A lone arginine stands among the valines, leucines and glycines of a largely nonpolar stretch of β-sheet on the target, a bacterial cytidine deaminase. The starting design, a 68-residue minibinder, lays two helices across this surface.

Target sequence: MPCSEDCKAGGVGSALVSHTGAVYTGLCIDTSSSLGFCAEHAAIADMLKHRETRIAGIVAVSCHGTIFPPCGRCRELIRQVDPANWHTRVLVAEGVVLPLCELLPYGKASEPPQLGA

Starting binder: SEEKRERARRMMEALFRAFAELLREIIEEARRRRGEGDDDEEEIEEEIEEIMREAYVRFYNFFYAFIN

Predicted structure:
């Protein structure tokens, strides 16, 4: 979905189910200056707006129908939103569901490391 | 255009199929943990259908924007 010459939306779509069974969805935003975010970010923001933090499962697909595993930023976001998301189920390919802990076994610590110190 | 509408339809259908696959795994695992190992296939399908109806509603506005 083109928005302007410098912005597209919906090249990737995502859906998640929370631990209570609620469904949240999102579309990616892509821009020329990397100001956008992944579809998973949008779905998680929708969930947070409804005051939930625990994700039972999440998946994303491209506009061509290909299942995409989450990028590293999305894996960190899922993990950092709630400690229970260590167990979030992620569909990374047809027939392949993995827990987040296998996709991000060593995430950012509770206290951020001193970058550049 | 008709090409854009078809692309949107394909993505939505692919997302729904993928989400249903994910839900089945989650629901079956949860039942295993509770010790409900008997033949509950119909009940599992009903849970999946309920959640998928919610997913359809969430994506309805997306389709509307592409088909209109």
């Amino acid at each position: 979905m083109p928005c302007s010459e410098d912005c597209k939306a919906g090249g990737v779509g995502s859906a998640l189910v929370s631990h209570t069974g609620a469904v949240y969805t999102g579309l990616c935003i892509d821009t020329s200056s990397s100001l956008g975010f992944c579809a998973e970010h949008a779905a998680i923001a929708d969930m947070l707006k409804h005051r939930e933090t625990r994700i039972a499962g999440i998946v994303a697909v491209s506009c061509h129908g290909t299942i995409f595993p989450p990028c590293g930023r999305c894996r960190e976001l899922i993990r950092q939103v709630d400690p229970a998301n260590w167990h979030t189920r992620v569909l990374v390919a047809e027939g392949v569901v993995l827990p987040l802990c296998e996709l991000l076994p060593y995430g950012k610590a509770s206290e951020p490391p001193q970058l550049g110190a | 255009s008709e090409e854009k509408r078809e692309r949107a339809r394909r993505m939505m259908e692919a997302l729904f199929r993928a989400f249903a696959e994910l839900l089945r795994e989650i629901i079956e695992e949860a039942r295993r943990r509770r010790g409900e190992g008997d033949d509950d296939e119909e009940e599992i399908e009903e849970e999946i259908e309920e959640i998928m109806r919610e997913a359809y509603v969430r994506f309805y506005n997306f389709f509307y924007a592409f088909i209109n």

All structures and binding changes described here are computed predictions, not experimental observations. Each round mutates the parent, meaning the best binder so far.

## Round 1: Leu15 to Arg

Binder Leu15, in the first helix, rests on target Gly13, Ser14, Ala15 and Val61. The predicted verdict on Arg here is greatly reduced binding, with no reliable placement on the target. A long, charged side chain probably cannot be buried against these small, uncharged residues.

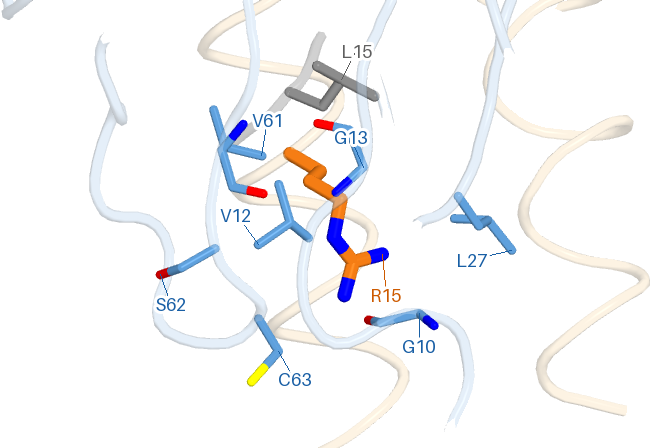
Leu15 to Arg is overlaid on the parent's pose near target Gly13 and Val61, with the old side chain gray, the new one orange and target residues blue. Dashes in these pictures mark polar contacts in a single prediction; a bond that most other predictions lack is treated as absent in the text.

## Round 2: Leu22 to Ser

Leu22, further along that helix, nestles among target Gly57, Ile58, Val59, Arg89, Leu91 and Val97. Mutation to Ser severely compromises predicted affinity and leaves the binding mode uncertain. Small, polar serine presumably leaves this greasy hollow unfilled.

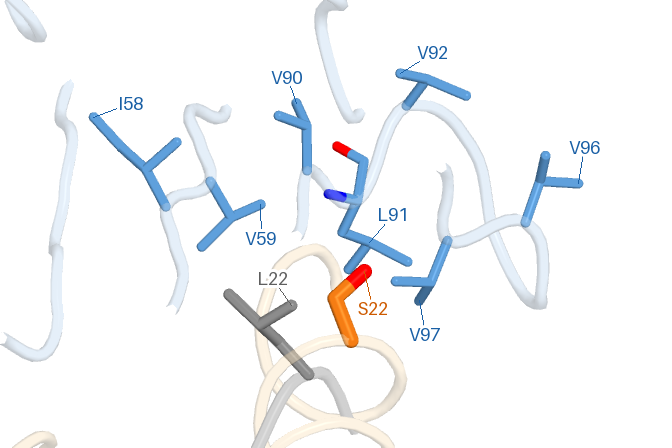
Leu22 to Ser is overlaid on the parent's pose beside target Ile58, Val59, Leu91 and Val97.

## Round 3: Glu29 to Asp

Glu29, in the first helix, forms a salt bridge with target Arg89. With Asp in its place, modelled binding stays put. The shorter acid still makes the bridge, which may explain the tie, and the parent keeps Glu.

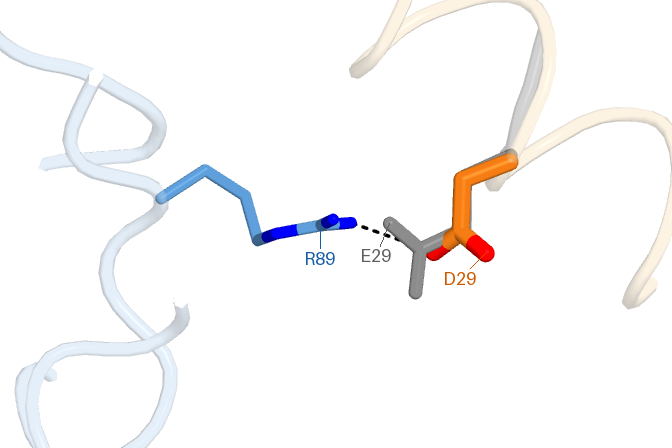
Glu29 to Asp is shown with target Arg89.

## Round 4: Arg7 to Lys

Arg7, early in the first helix, leans on Cys63 in a target loop. With Lys, the computed interface is likely equal to the parent's. Lysine only grazes Cys63, suggesting that this contact contributes little. Arg7 stays.

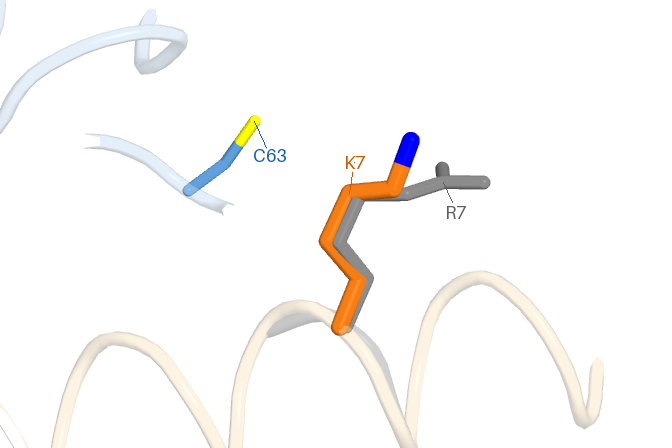
Arg7 to Lys is shown with target Cys63.

## Round 5: Glu25 to Ile

Glu25, in the first helix, lies against target Val97. It would seem that Ile leaves predicted affinity where it was. It meets the same valine, apparently gaining nothing from being more hydrophobic, and is not adopted.

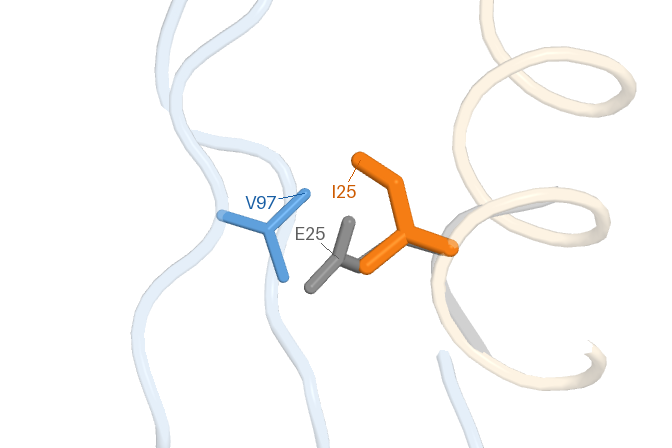
Glu25 to Ile appears beside target Val97.

## Round 6: Ile51 to Lys

Ile51, in the second helix, just brushes target Gly21 and Val23. The Lys variant is expected to bind about as well as the parent. Lysine sits against both and hydrogen-bonds to the Gly21 backbone. Among other shifts, binder Glu25 gains a salt bridge to target Arg89, while binder Leu15 loses target Ala15. Gains and losses may cancel, and Ile51 remains.

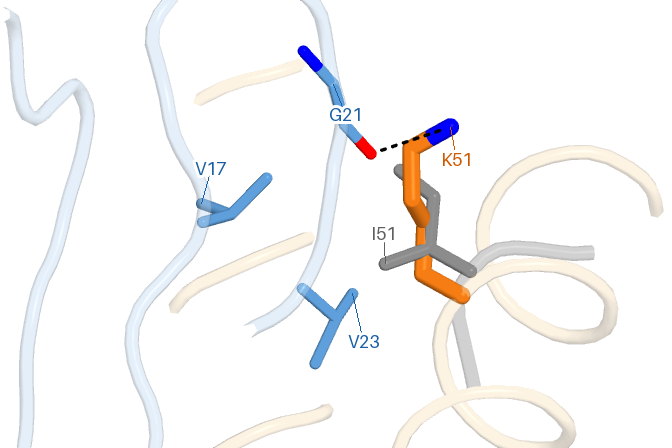
Ile51 to Lys appears with target Val17, Gly21 and Val23.

## Round 7: Leu22 to Phe

Phe puts an aromatic ring where Leu22 fits between target Val59, Leu91 and their neighbors. The computed verdict is sharply reduced binding, without a trustworthy pose. Hydrophobicity alone seems insufficient, since the rigid ring is probably too bulky for the hollow.

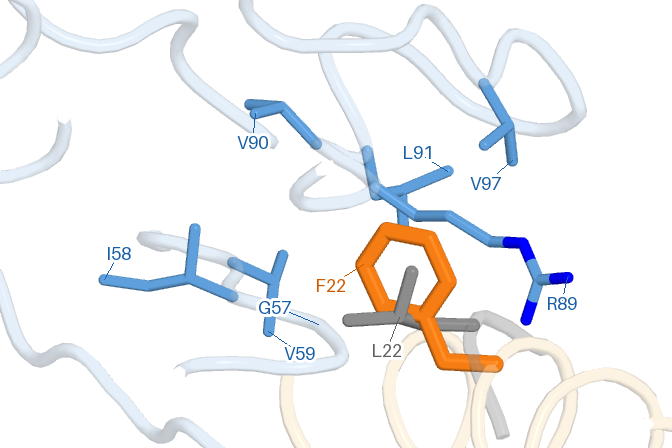
Leu22 to Phe is drawn among target Gly57, Val59, Arg89 and Leu91.

## Round 8: Glu54 to Val

Glu54, in the second helix, contacts target Val23. Mutation to Val spares predicted affinity. The shorter side chain hardly reaches Val23, so this contact looks dispensable, and the parent is unchanged.

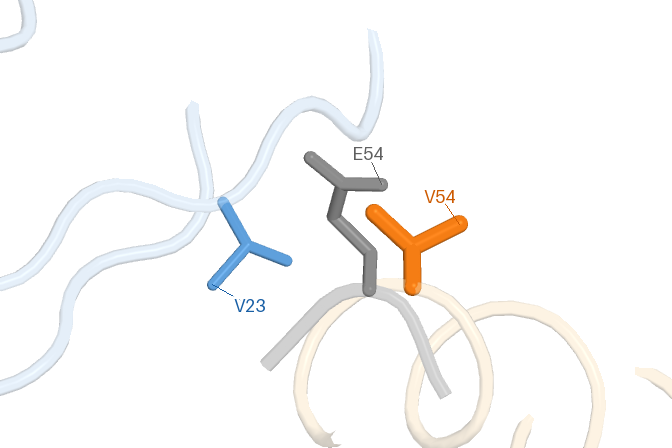
Glu54 to Val is shown with target Val23.

## Round 9: Met11 to Phe

Met11, in the first helix, touches target Val12, Ser62 and Cys63. With Phe, modelled binding holds steady. The ring keeps those partners and adds target Gly13 and Val61, while binder Ile26 loses target Ala56. Extra nonpolar contact here apparently brings no net benefit, and Phe is not kept.

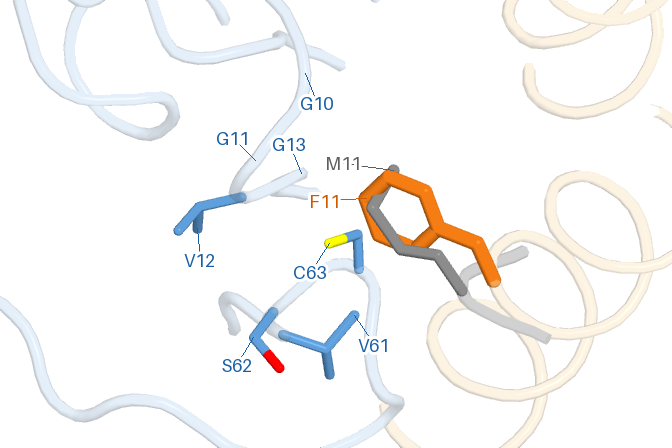
Met11 to Phe is drawn with target Gly10 through Gly13 and Val61 through Cys63.

## Round 10: Phe62 to Met

Phe62, late in the second helix, rests on target Leu27. With Met, the predicted interface is likely better than the parent's. Methionine reaches target Thr25 and Gly26 as well as Leu27, perhaps because a flexible chain follows the strand more closely than a flat ring can. Met62 is carried forward.

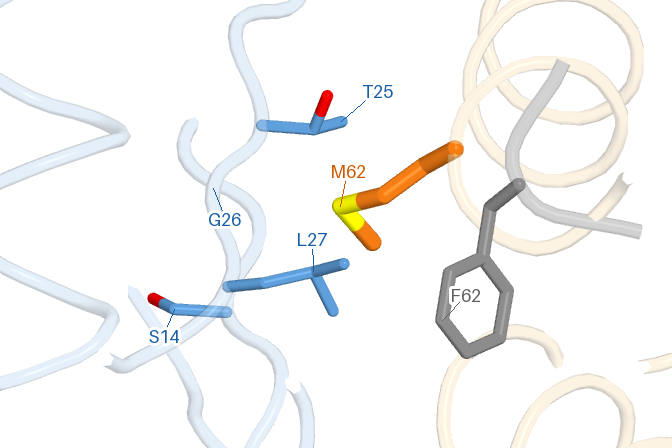
Phe62 to Met appears beside target Thr25, Gly26 and Leu27.

## Round 11: Leu22 to Tyr

Tyr brings a ring and a hydroxyl to Leu22's place against target Val59 and Leu91. It would seem to leave predicted affinity far lower, and no dependable pose emerges. As with Phe, crowding is the likely cause, possibly compounded by burial of a polar group.

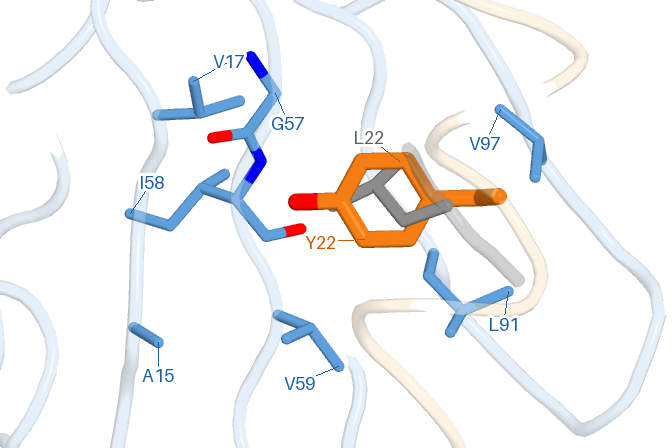
Leu22 to Tyr is drawn among target Val17, Gly57, Val59 and Leu91.

## Round 12: Leu23 to Lys and Ile26 to Pro

In the first helix, Leu23 touches target Val17, and Ile26 touches target Ala56 and Arg89. The variant with Lys23 and Pro26 is expected to bind much less avidly than the parent, and its placement is unresolved. Proline may break the helix, and lysine puts charge beside a valine, but their effects cannot be separated.

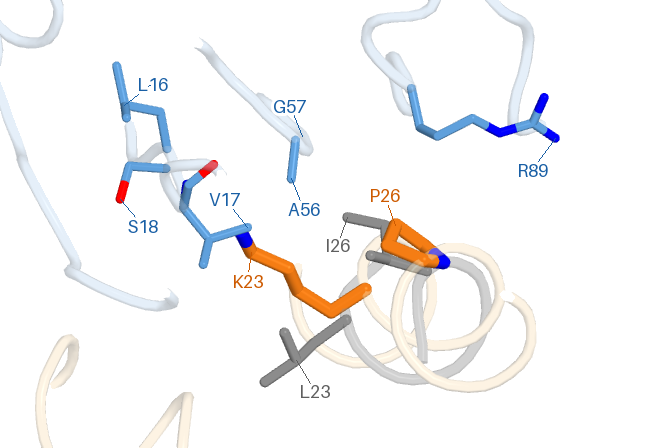
Leu23 to Lys and Ile26 to Pro are overlaid on the parent's pose near target Val17, Ala56 and Arg89.

## Round 13: Phe19 to Ser

Phe19, midway along the first helix, covers target Ala15, Leu16, Val17, Val23 and Val59. The predicted verdict on Ser is reduced binding. Serine only skims Ala15 and Val59, and nearby contacts rearrange, with binder Leu22 losing target Val97. Loss of the ring's broad nonpolar cover is the probable cost, and Phe19 stays.

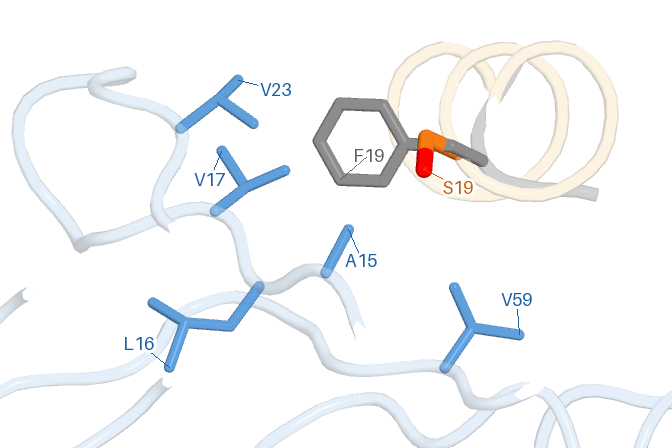
Phe19 to Ser is shown with target Ala15, Val17, Val23 and Val59.

## Round 14: Phe16 to Gln and Phe63 to Tyr

Phe16, in the first helix, has no lasting target contact, while Phe63, in the second, meets target Leu27. Mutating them to Gln and Tyr, respectively, boosts predicted affinity. Gln16 still lacks a steady partner, Tyr63 still meets Leu27, and binder Leu15 loses target Gly13. These contacts do not explain the gain, and neither mutation can be credited alone. Both join Met62 in the parent.

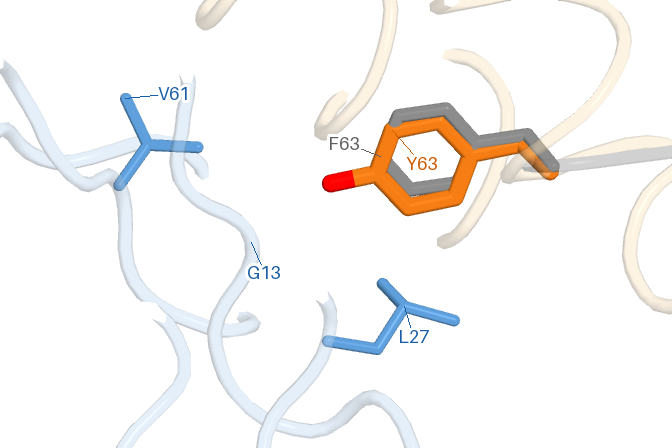
Phe63 to Tyr appears with target Gly13, Leu27 and Val61.

## Round 15: Leu23 to Met

Met replaces the branched Leu23 that lies against target Val17. Modelled binding goes down steeply. Methionine still touches Val17 and binder Leu15 regains target Gly13, but binder Glu54 and Tyr63 lose target Val23 and Leu27, respectively. Leucine's shape may help seat both helices, although these modest shifts hardly account for so large a drop.

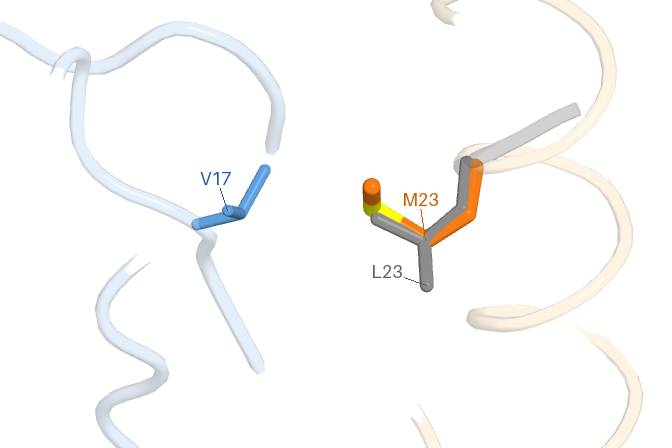
Leu23 to Met is shown with target Val17.

## Round 16: Glu21 to Ile and Ile26 to Lys

Glu21, in the first helix, contacts target Leu91 and hydrogen-bonds to the backbone of target Gly95, while Ile26 adjoins target Ala56 and Arg89. With Ile21 and Lys26, the computed interface is likely far worse than the parent's, and its geometry is uncertain. The lost hydrogen bond, repulsion between lysine and Arg89, or both could be responsible.

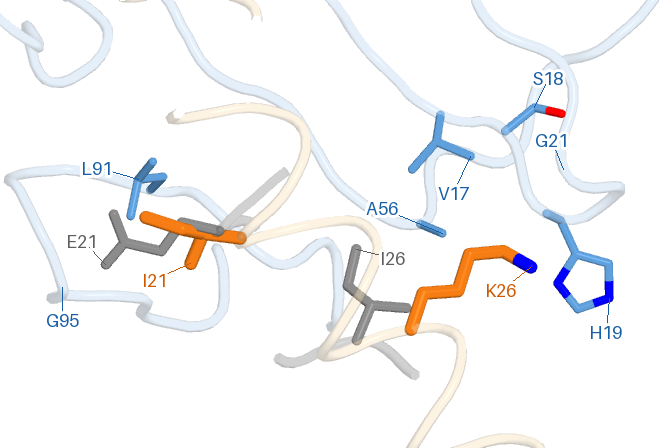
Glu21 to Ile and Ile26 to Lys are drawn with target Val17, Ala56, Leu91 and Gly95.

## Round 17: Leu22 to Glu and Arg58 to Ser

Leu22 fills the hollow by target Val59 and Leu91. Arg58, in the second helix, lies on target Val23, hydrogen-bonds to its backbone and forms a salt bridge with target Asp46. Together, Glu22 and Ser58 would seem to leave predicted affinity much lower, with no credible pose. Burying an acid is a plausible cause, given the other results at position 22, but losing the arginine may also matter.

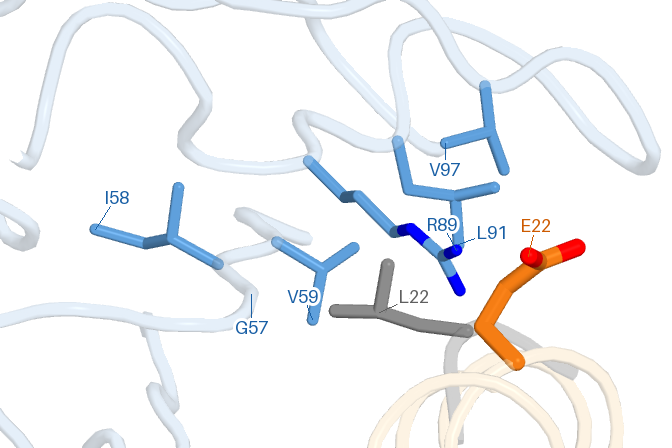
Leu22 to Glu appears among target Ile58, Val59, Arg89 and Leu91.

## Round 18: Ile26 to Phe

Ile26, beside target Ala56 and Arg89, now changes alone. The Phe variant is expected to bind far less avidly than the parent and cannot be placed with any certainty. The space probably suits a compact aliphatic side chain, which would also fit the paired mutations involving Pro and Lys.

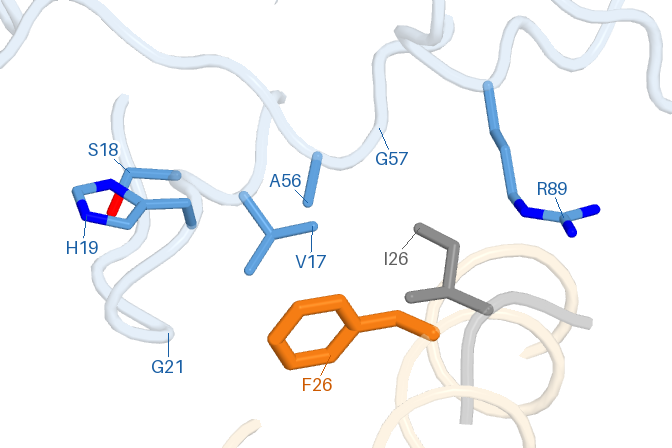
Ile26 to Phe is drawn with target Val17, Ala56, Gly57 and Arg89.

## Round 19: Met11 to Gln

Gln puts an amide where Met11 touches target Val12, Ser62 and Cys63. The predicted verdict is improved binding. Glutamine stays against Ser62 and Cys63 and hydrogen-bonds to the backbones of target Gly10, Val61 and Ser62, while binder Phe66 gains target Ala9. The amide likely satisfies backbone groups that neither Met nor Phe can pair with well. Gln11 is kept.

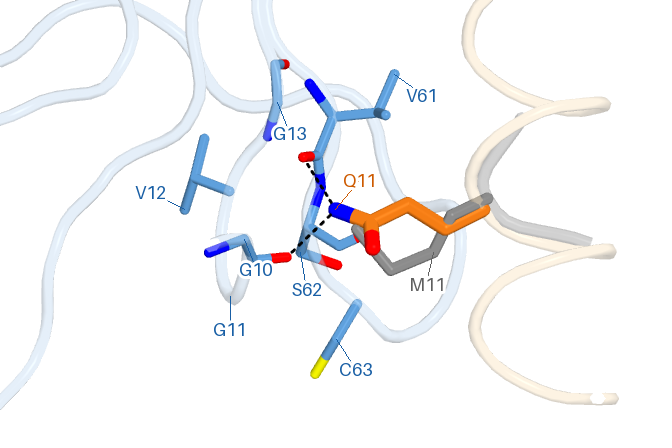
Met11 to Gln is shown with target Gly10, Val61, Ser62 and Cys63.

## The resulting binder

Best design overall: SEEKRERARRQMEALQRAFAELLREIIEEARRRRGEGDDDEEEIEEEIEEIMREAYVRFYNMYYAFIN

It combines Met11 to Gln, Phe16 to Gln, Phe62 to Met and Phe63 to Tyr. It is predicted to bind far better than the starting design, through a confidently modelled interface.

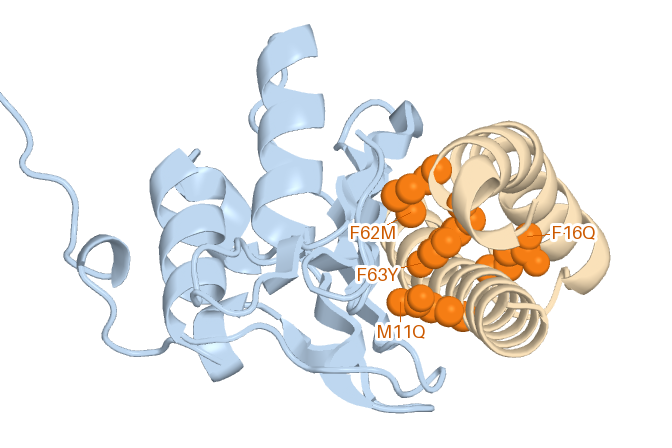
The final complex shows the target in pale blue and the binder in pale orange, with mutated side chains as orange spheres.

## What the target wants

The predictions favor a closely fitted hydrophobic face on the binder's first helix: Leu15, Phe19, Leu22, Leu23 and Ile26. Shape appears to matter as much as hydrophobicity, so avoid rings at 22 and 26 and even Met at 23, as well as Ser at 19 or 22. Every variant that puts a charge on this face fares badly, although only Leu15 to Arg tests that alone.

Binder positions 7, 25, 29, 51 and 54 tolerate the substitutions tried, without benefit. Glu21 and Arg58 change only in pairs, so their own importance is unsettled. Beyond the core, the predictions favor flexible Met62 along target Thr25 to Leu27, Gln16 and Tyr63 taken together, and an amide at binder position 11 that hydrogen-bonds to the target's backbone.